# Reading the interface between a minibinder and a host attachment protein

Our target is a host attachment protein from Alphaproteobacteria: MTELKKGTWVVVTDSEKALFLRNLTDHDDPNLDVFDEEEQENPSDREQGANKPGRMHDTGMGHRSSMDDTDWHELQKERFAADLAEHLYEEAHKGAFDELVLVASPQVLGDLRREMHKEVAAKVVAEVPKTLTNHPVDKIESLVKKELDAA

We start from this 64-residue minibinder: NPPSSDELTEEEIRLLRALRRLVRQARGARELDEVEALAFLYRRRFPNMYRYFMGYLRYNRRFQ

Modelled complex:
């Protein structure tokens, strides 16, 4: 059984949004505090094309004319996973957490494993293969505890 | 950014749980407003508990 210790971060994510929770108490009676939320920004989505000289990176490159929506969606998911992995690396260096629980679909967990720095991956004590980004905290708490107890 | 990691006393934890239970039982935005008003009475006596509860409540309102 993996224990959800005080101070452990629980990161609940999908391909567009991440919730950052921290256990304020112990494993037997956890209380997760939602202390931050990161959502995929698409700052160039309604702007000019990407990779043009002398401008911001820009996602307007033919979205309406030639871009396969599936290909664009996959690119956004990869960017989000990479951004999340970098954020976790920065926070780990600040000593913000000692242990990390990841909560995401198997695909997103795979993406994160590929993108995470090894120092962060070493802090991952459990993975919960569920998409819970649109659930109340109490549901997230109970499902995480249930998965950790069954593990 | 993560909030302060200040410890909660046993009394504060019990109150936080009670307030969160009321949120779970609330049947709409009006009842959530009532729980928020109740929690506000503790903001000066239990500021860390209040801050954690307000984070929980703000997030939970999405689901009402």
């Amino acid at each position: 059984m993996t224990e959800l210790k005080k101070g452990t971060w629980v990161v609940v994510t999908d391909s567009e949004k991440a919730l950052f929770l921290r256990n304020l108490t112990d494993h037997d009676d956890p209380n997760l505090d939602v202390f931050d939320e990161e959502e995929q920004e698409n700052p160039s989505d309604r702007e000019q094309g990407a990779n043009k000289p002398g401008r911001m990176h820009d996602t307007g490159m033919g979205h309406r004319s030639s871009m396969d929506d599936t290909d664009w969606h996959e690119l956004q998911k990869e960017r989000f996973a990479a951004d999340l992995a970098e954020h976790l690396y920065e926070e780990a260096h600040k000593g913000a957490f000692d242990e990390l629980v990841l909560v995401a679909s198997p695909q997103v967990l795979g993406d994160l494993r590929r993108e995470m720095h090894k120092e962060v991956a070493a802090k991952v004590v459990a993975e919960v293969p569920k998409t819970l980004t649109n659930h109340p905290v109490d549901k997230i708490e109970s499902l995480v505890k249930k998965e950790l107890d069954a593990a | 950014n993560p909030p302060s990691s200040d410890e909660l006393t046993e009394e504060e934890i019990r109150l936080l749980r009670a307030l969160r239970r009321l949120v779970r039982q609330a049947r709409g935005a009006r009842e959530l407003d009532e729980v928020e008003a109740l929690a506000f009475l503790y903001r000066r006596r239990f500021p860390n508990m209040y801050r954690y509860f307000m984070g929980y409540l703000r997030y939970n309102r999405r689901f009402q």

The site spans strands, loops and part of a helix. The target offers nonpolar surface at L19, L24, V34, P136 and V137, along with acidic side chains at D29, D33, E37, D138 and E141. The binder meets it mainly with arginines from helix 1 and aromatic rings from helix 3.

All the structures here come from models, and every effect on binding is computed from them rather than measured. Each candidate is made from the best design so far, which we call the template, and compared with it.

## The aromatic face and its neighbors

We begin with R24A in helix 1 and Y59H in helix 3, and predicted affinity decreases. In the template, the binder's R24 forms a salt bridge with target D138. Y59 lies against target L19, V34, H135, P136 and V137, and hydrogen-bonds to the H135 backbone. Alanine cannot pair with a charge, and histidine offers a smaller, more polar ring. Either could matter, but the model cannot place this candidate reliably.

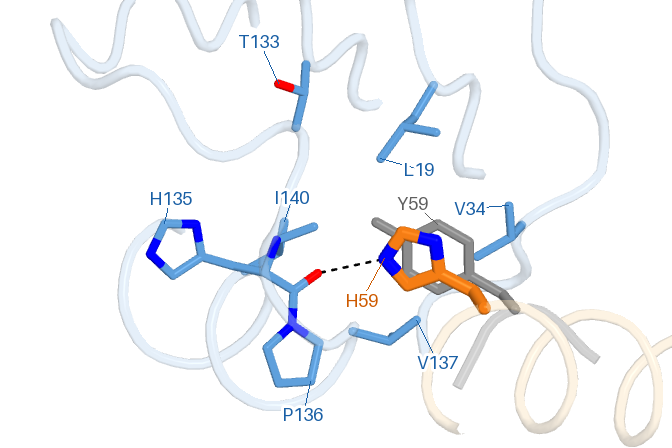
Y59H near target L19, V34, H135 and V137, with the old side chain in gray, the new one in orange and target residues in blue. Only one of the repeated predictions is pictured each time, with dashes for its possible hydrogen bonds; the description keeps to bonds found in a majority of the models.

Next come S4E, in the binder's opening loop, and Y56H, in helix 3, for a predicted loss. S4 only grazes target R22, and glutamate finds no lasting partner. Y56 rests on target V137 and D138 and hydrogen-bonds to D138, whereas histidine keeps only the V137 contact. Its shorter reach is a plausible cause, although the substitutions are not tested apart.

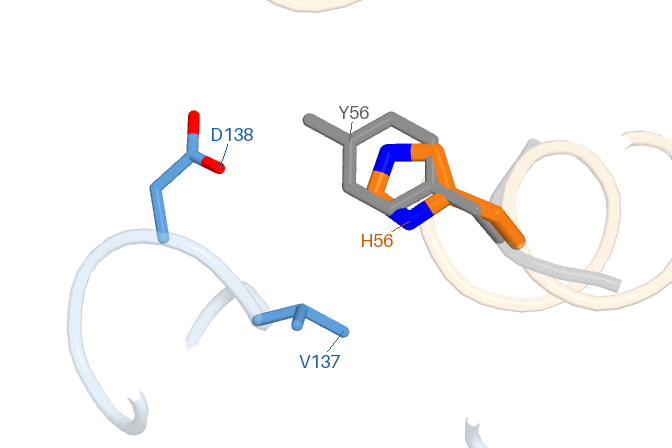
Y56H beside target V137 and D138.

With E7F, R17A and R62D together, predicted affinity decreases sharply. Each original residue makes a salt bridge: loop residue E7 with target K6, R17 in helix 1 with target D29, and R62 in helix 3 with target E37. No dependable pose emerges, but these replacements cannot make the same pairings, and aspartate might also repel E37.

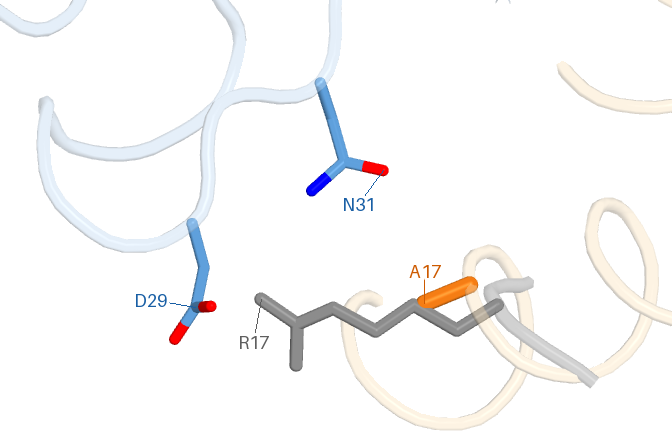
R17A with target D29 and N31.

The calculation disfavors I13V with Y59D. In helix 1, valine still touches target T25, as isoleucine does. Aspartate at 59 contacts target V137 and hydrogen-bonds to its backbone, but gives up L19, V34, H135 and P136. A new hydrogen bond seems a poor exchange for a ring that covers a largely nonpolar patch.

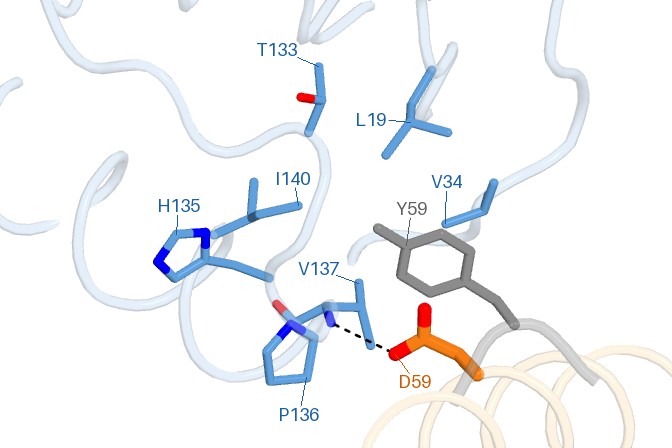
Y59D among target L19, V34, H135, P136 and V137.

Now take L16V in helix 1 and Y52W in helix 3, which give a predicted loss. Binder L16 brushes target L24 and N31, while valine brushes only L24. Tryptophan keeps the tyrosine's contacts with target L24 and D33 and adds R22. The contacts offer no clear explanation, so notice that touching more of the target does not guarantee a gain.

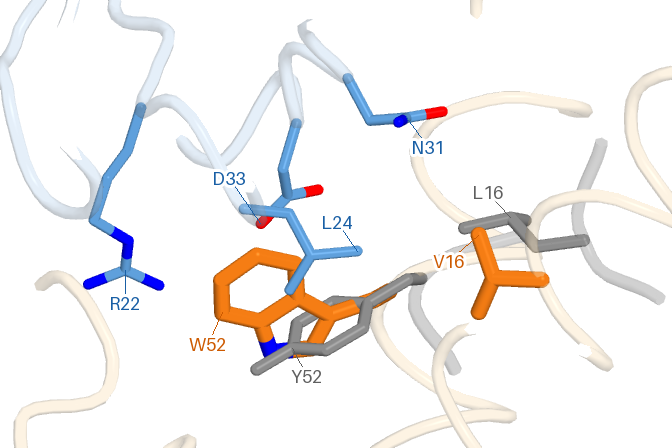
Y52W and L16V with target R22, L24, N31 and D33.

## The binder's ends and the charged contacts

E7D and L8W in the opening loop, combined with R62S, bring a large predicted loss. Aspartate shortens the side chain that reaches target K6, tryptophan adds bulk where leucine just reaches target L24, and serine removes the charge paired with target E37. Disturbed salt bridges are a reasonable guess, but the candidate's placement is too uncertain to check.

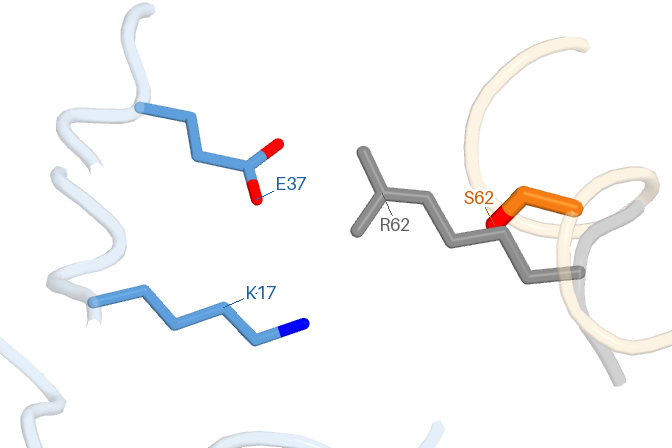
R62S near target K17 and E37.

The combination of R24Y, Y59L and F63Q is strongly disfavored. In the template, F63 sits at the end of helix 3, against the target loop of N134, H135 and P136. This candidate gives up that ring, the neighboring Y59 ring with its hydroxyl, and the charge facing target D138. Without a trustworthy pose, we can only infer that several supports weaken at once.

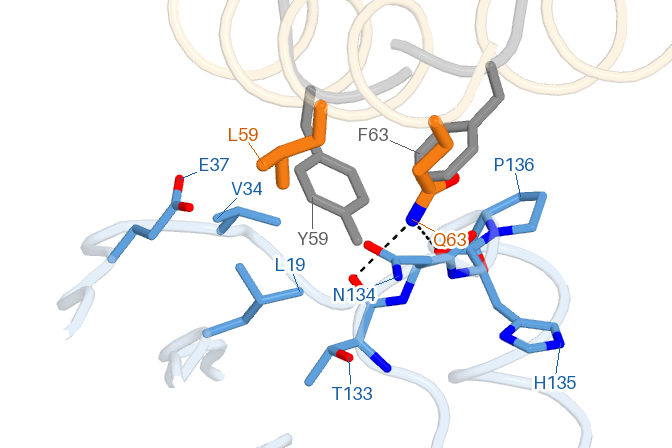
Y59L and F63Q with target L19, V34 and the loop from T133 to P136.

When we make R62L and F63L, predicted affinity decreases. Leucine cannot replace the salt bridge from R62 to target E37, and it lacks the flat face that F63 presents to the target loop. The binding arrangement is unresolved, but nonpolar character alone appears insufficient for this pair of positions.

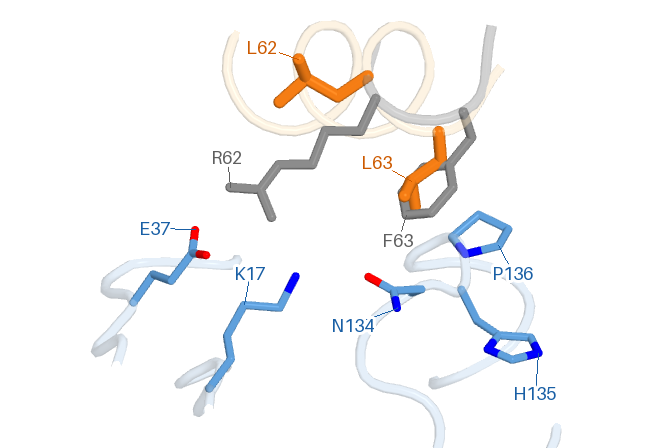
R62L and F63L beside target K17, E37, N134, H135 and P136.

Back in helix 1, R20T with R24M produces a large predicted loss. The template's R20 forms salt bridges with target D138 and E141 and a hydrogen bond with N31, while R24 also pairs with D138. Both replacements are neutral, which probably leaves this acidic patch without a countercharge, though the model settles on no convincing complex.

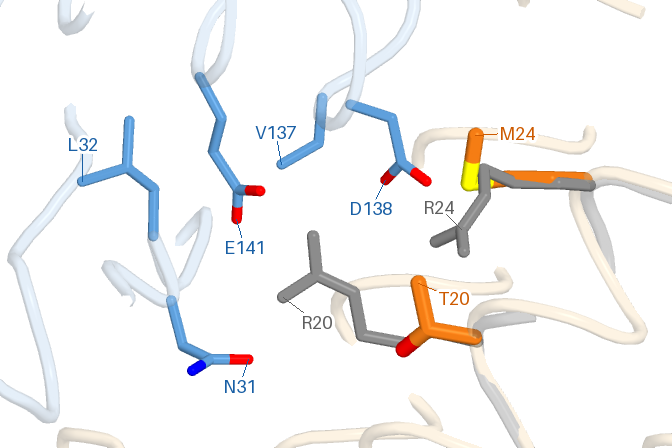
R20T and R24M laid onto the template's pose, near target N31, D138 and E141.

Predicted affinity also drops steeply for N1L with R20E. Binder N1 only skims target F35 and D36, so suspicion falls on position 20, where glutamate would face the negative charges of target D138 and E141. Repulsion remains an inference, because the substitutions come together and the pose is uncertain. Our template is still the starting design.

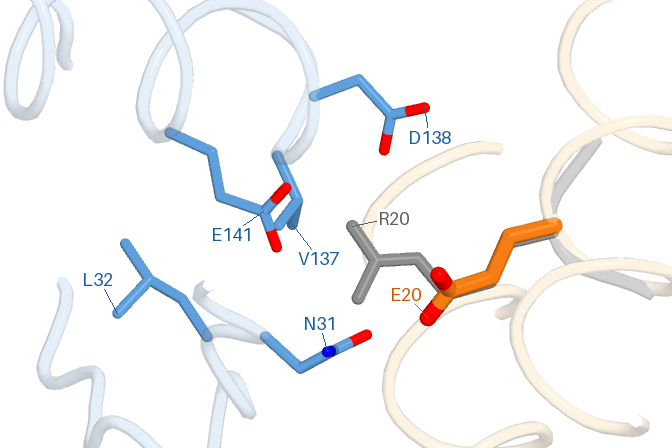
R20E overlaid on the template's pose, with target N31, D138 and E141.

## The target's strand and the binder's noncontacting positions

V35I in helix 2, with P47R and G55S in helix 3, yields a predicted gain. Binder positions 35 and 47 make no persistent target contact before or after. Neither does G55, but serine hydrogen-bonds to target D33 and the backbone of V34. A small hydroxyl seems well suited to this strand, and replacing glycine and proline might also steady the helix. We cannot divide the credit, and all three substitutions enter the template.

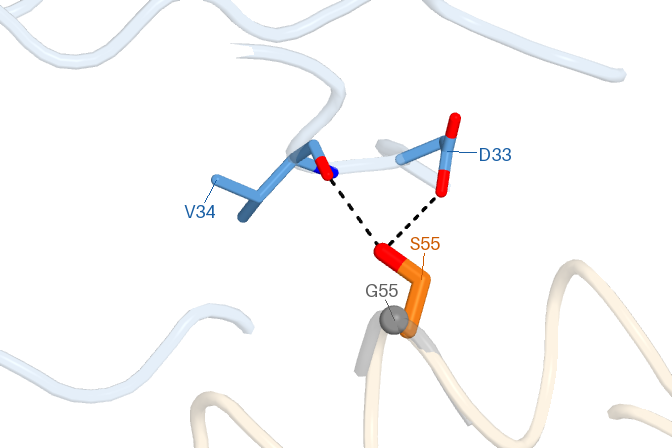
G55S next to target D33 and V34.

For Q25E in helix 1 and E34A in helix 2, predicted affinity increases. Neither position engages the target steadily in either form, so contacts do not explain the result. An effect on the binder's own helices or charge distribution is possible. We carry both forward.

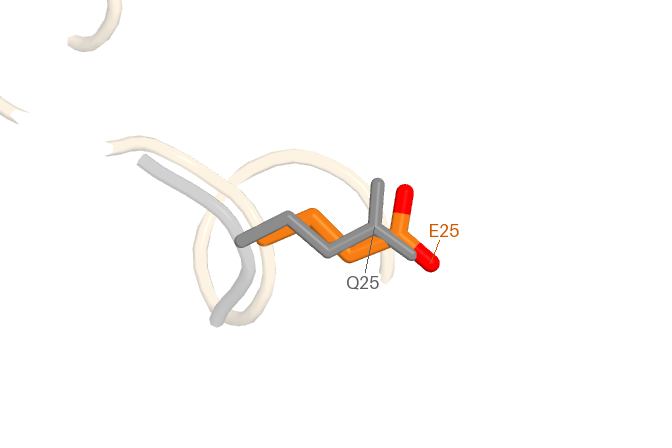
Q25E on the binder, with no target residue near enough to be drawn.

## The patch around the target's P136

Y59R with F63Y is strongly disfavored by the calculation. Arginine retains target L19 and V137 and hydrogen-bonds to the backbones of T133 and H135, but loses the packing against V34 and P136. Y63 keeps the phenylalanine's loop contacts and adds a hydrogen bond to target N134. Meanwhile, binder S55 loses its bonds to the strand, and R62 no longer sits near target K17. Helix 3 may be seated differently, at a cost the new polar contacts do not repay.

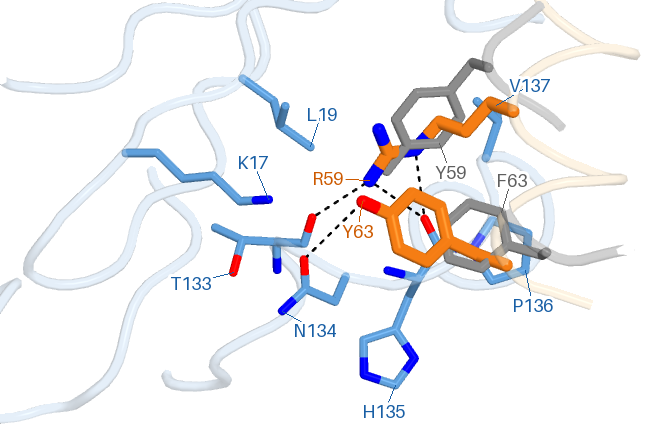
Y59R and F63Y with target K17, L19 and residues T133 to V137.

We turn to Y59F with R62K, and predicted affinity decreases. Phenylalanine preserves the packing against target L19, V34, P136 and V137, but has no hydroxyl for the H135 backbone. Lysine keeps the salt bridge to target E37 and avoids the close approach to positively charged K17. The missing hydrogen bond is the likelier explanation, although lysine may contribute.

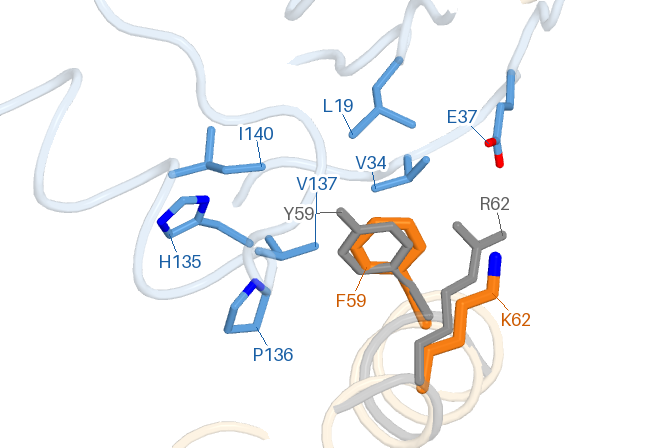
Y59F and R62K near target L19, V34, E37, H135 and P136.

A large predicted loss follows R24K, Y52N and Y59M. Lysine retains the charge that pairs with target D138. However, asparagine removes the ring lying on target L24 and D33, and methionine cannot reproduce the tyrosine's bond to the H135 backbone. Losing both rings may be what matters, but the new contacts cannot be assigned with confidence.

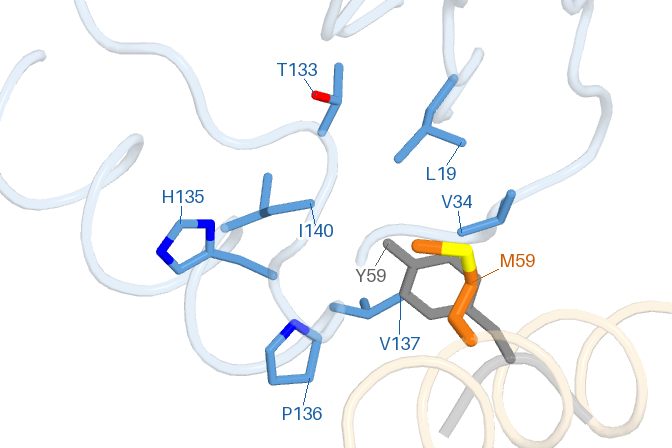
Y59M among target L19, V34, H135, P136 and V137.

## The surface around the target's L24 and D33

The calculation favors L16Y in helix 1 with F40R in helix 2. Where leucine only grazes target L24, tyrosine settles against both L24 and N31. The hydrogen bond to target N31 also passes from binder R20 to R17. Position 40 has no stable target contact either way. Fuller packing at 16 is an appealing explanation, though an indirect effect of R40 is possible, and both substitutions join the template.

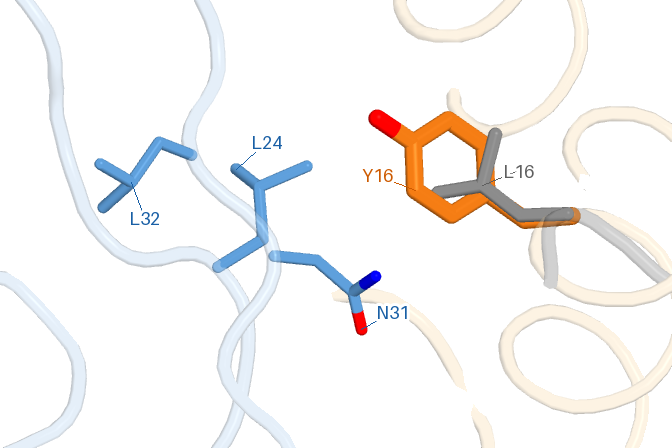
L16Y beside target L24, N31 and L32.

With R24E, Y52K and Y59W, predicted affinity decreases greatly. In this template R24 rests against target D138, and glutamate puts a like charge there. K52 keeps the tyrosine's packing partners and gains a salt bridge to target D33, but approaches the positive R22. W59 holds the bond to the H135 backbone while trading target V34 for E37.

Elsewhere, binder R17 loses its hydrogen bond to target N31, and S55 loses its bonds to the strand. Binder N60 now touches target P136, and binder D6 pairs with target R22 while nearing the negative D33. Repulsion and lost hydrogen bonds plausibly outweigh the additions.

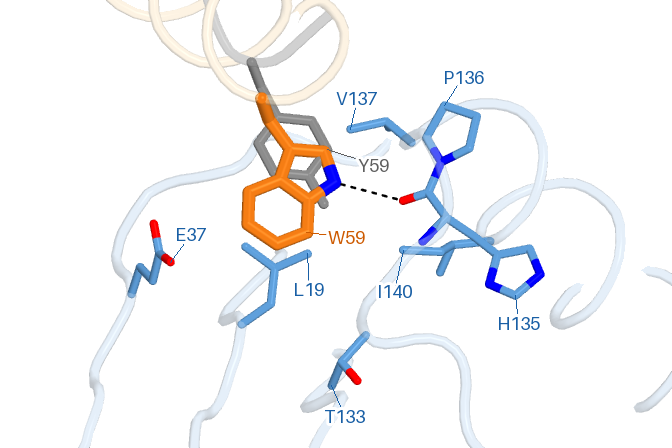
Y59W with target L19, E37, H135, P136 and V137.

R20Q with Y52W gives a large predicted loss. Glutamine cannot maintain the salt bridges to target D138 and E141, and tryptophan enlarges the ring facing target L24 and D33. The model finds no reliable placement. Y52W appears earlier in a milder loss, which hints that the charge at 20 matters, but the template and accompanying substitution differ.

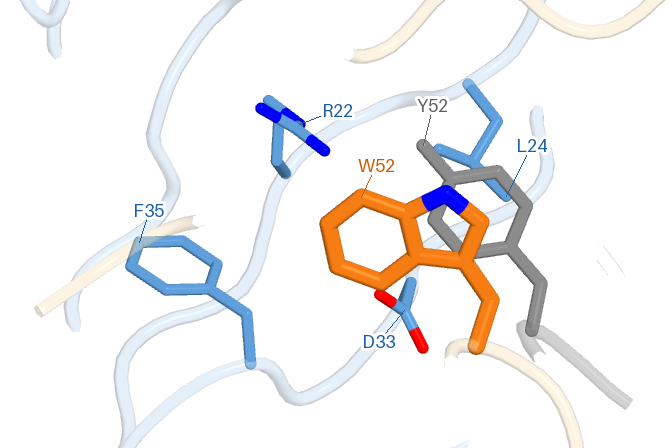
Y52W near target R22, L24, D33 and F35.

## The whole interface

The best design is the template that carries L16Y, Q25E, E34A, V35I, F40R, P47R and G55S: NPPSSDELTEEEIRLYRALRRLVREARGARELDAIEALARLYRRRFRNMYRYFMSYLRYNRRFQ

Its predicted affinity is far higher than that of the starting design, and its interface is modelled with confidence.

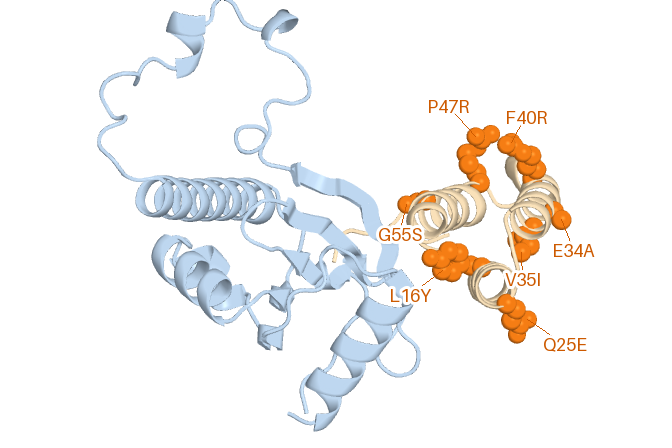
The final complex, with the target in pale blue, the binder in pale orange and side chains that differ from the start as orange spheres.

So what does this target want? Every candidate changes several residues, so our reading of any single position is an inference. On helix 3, the predictions favor tyrosine at 59, which covers the target's nonpolar patch while bonding to the H135 backbone. They favor keeping Y52, Y56 and F63 around it, with a small hydrogen-bonding serine at 55 facing target D33 and V34.

On helix 1, they favor tyrosine at 16 against target L24 and N31, and arginines at 17, 20 and 24 facing target D29, D138 and E141. Toward the binder's ends, E7 and R62 supply partners for target K6 and E37.

The calculation argues against neutralizing or reversing those arginines, shrinking the aromatic side chains, or enlarging 52 or 59 to tryptophan. It favors designs that add packing and hydrogen bonds at underused positions while leaving the existing rings and charge pairs in place.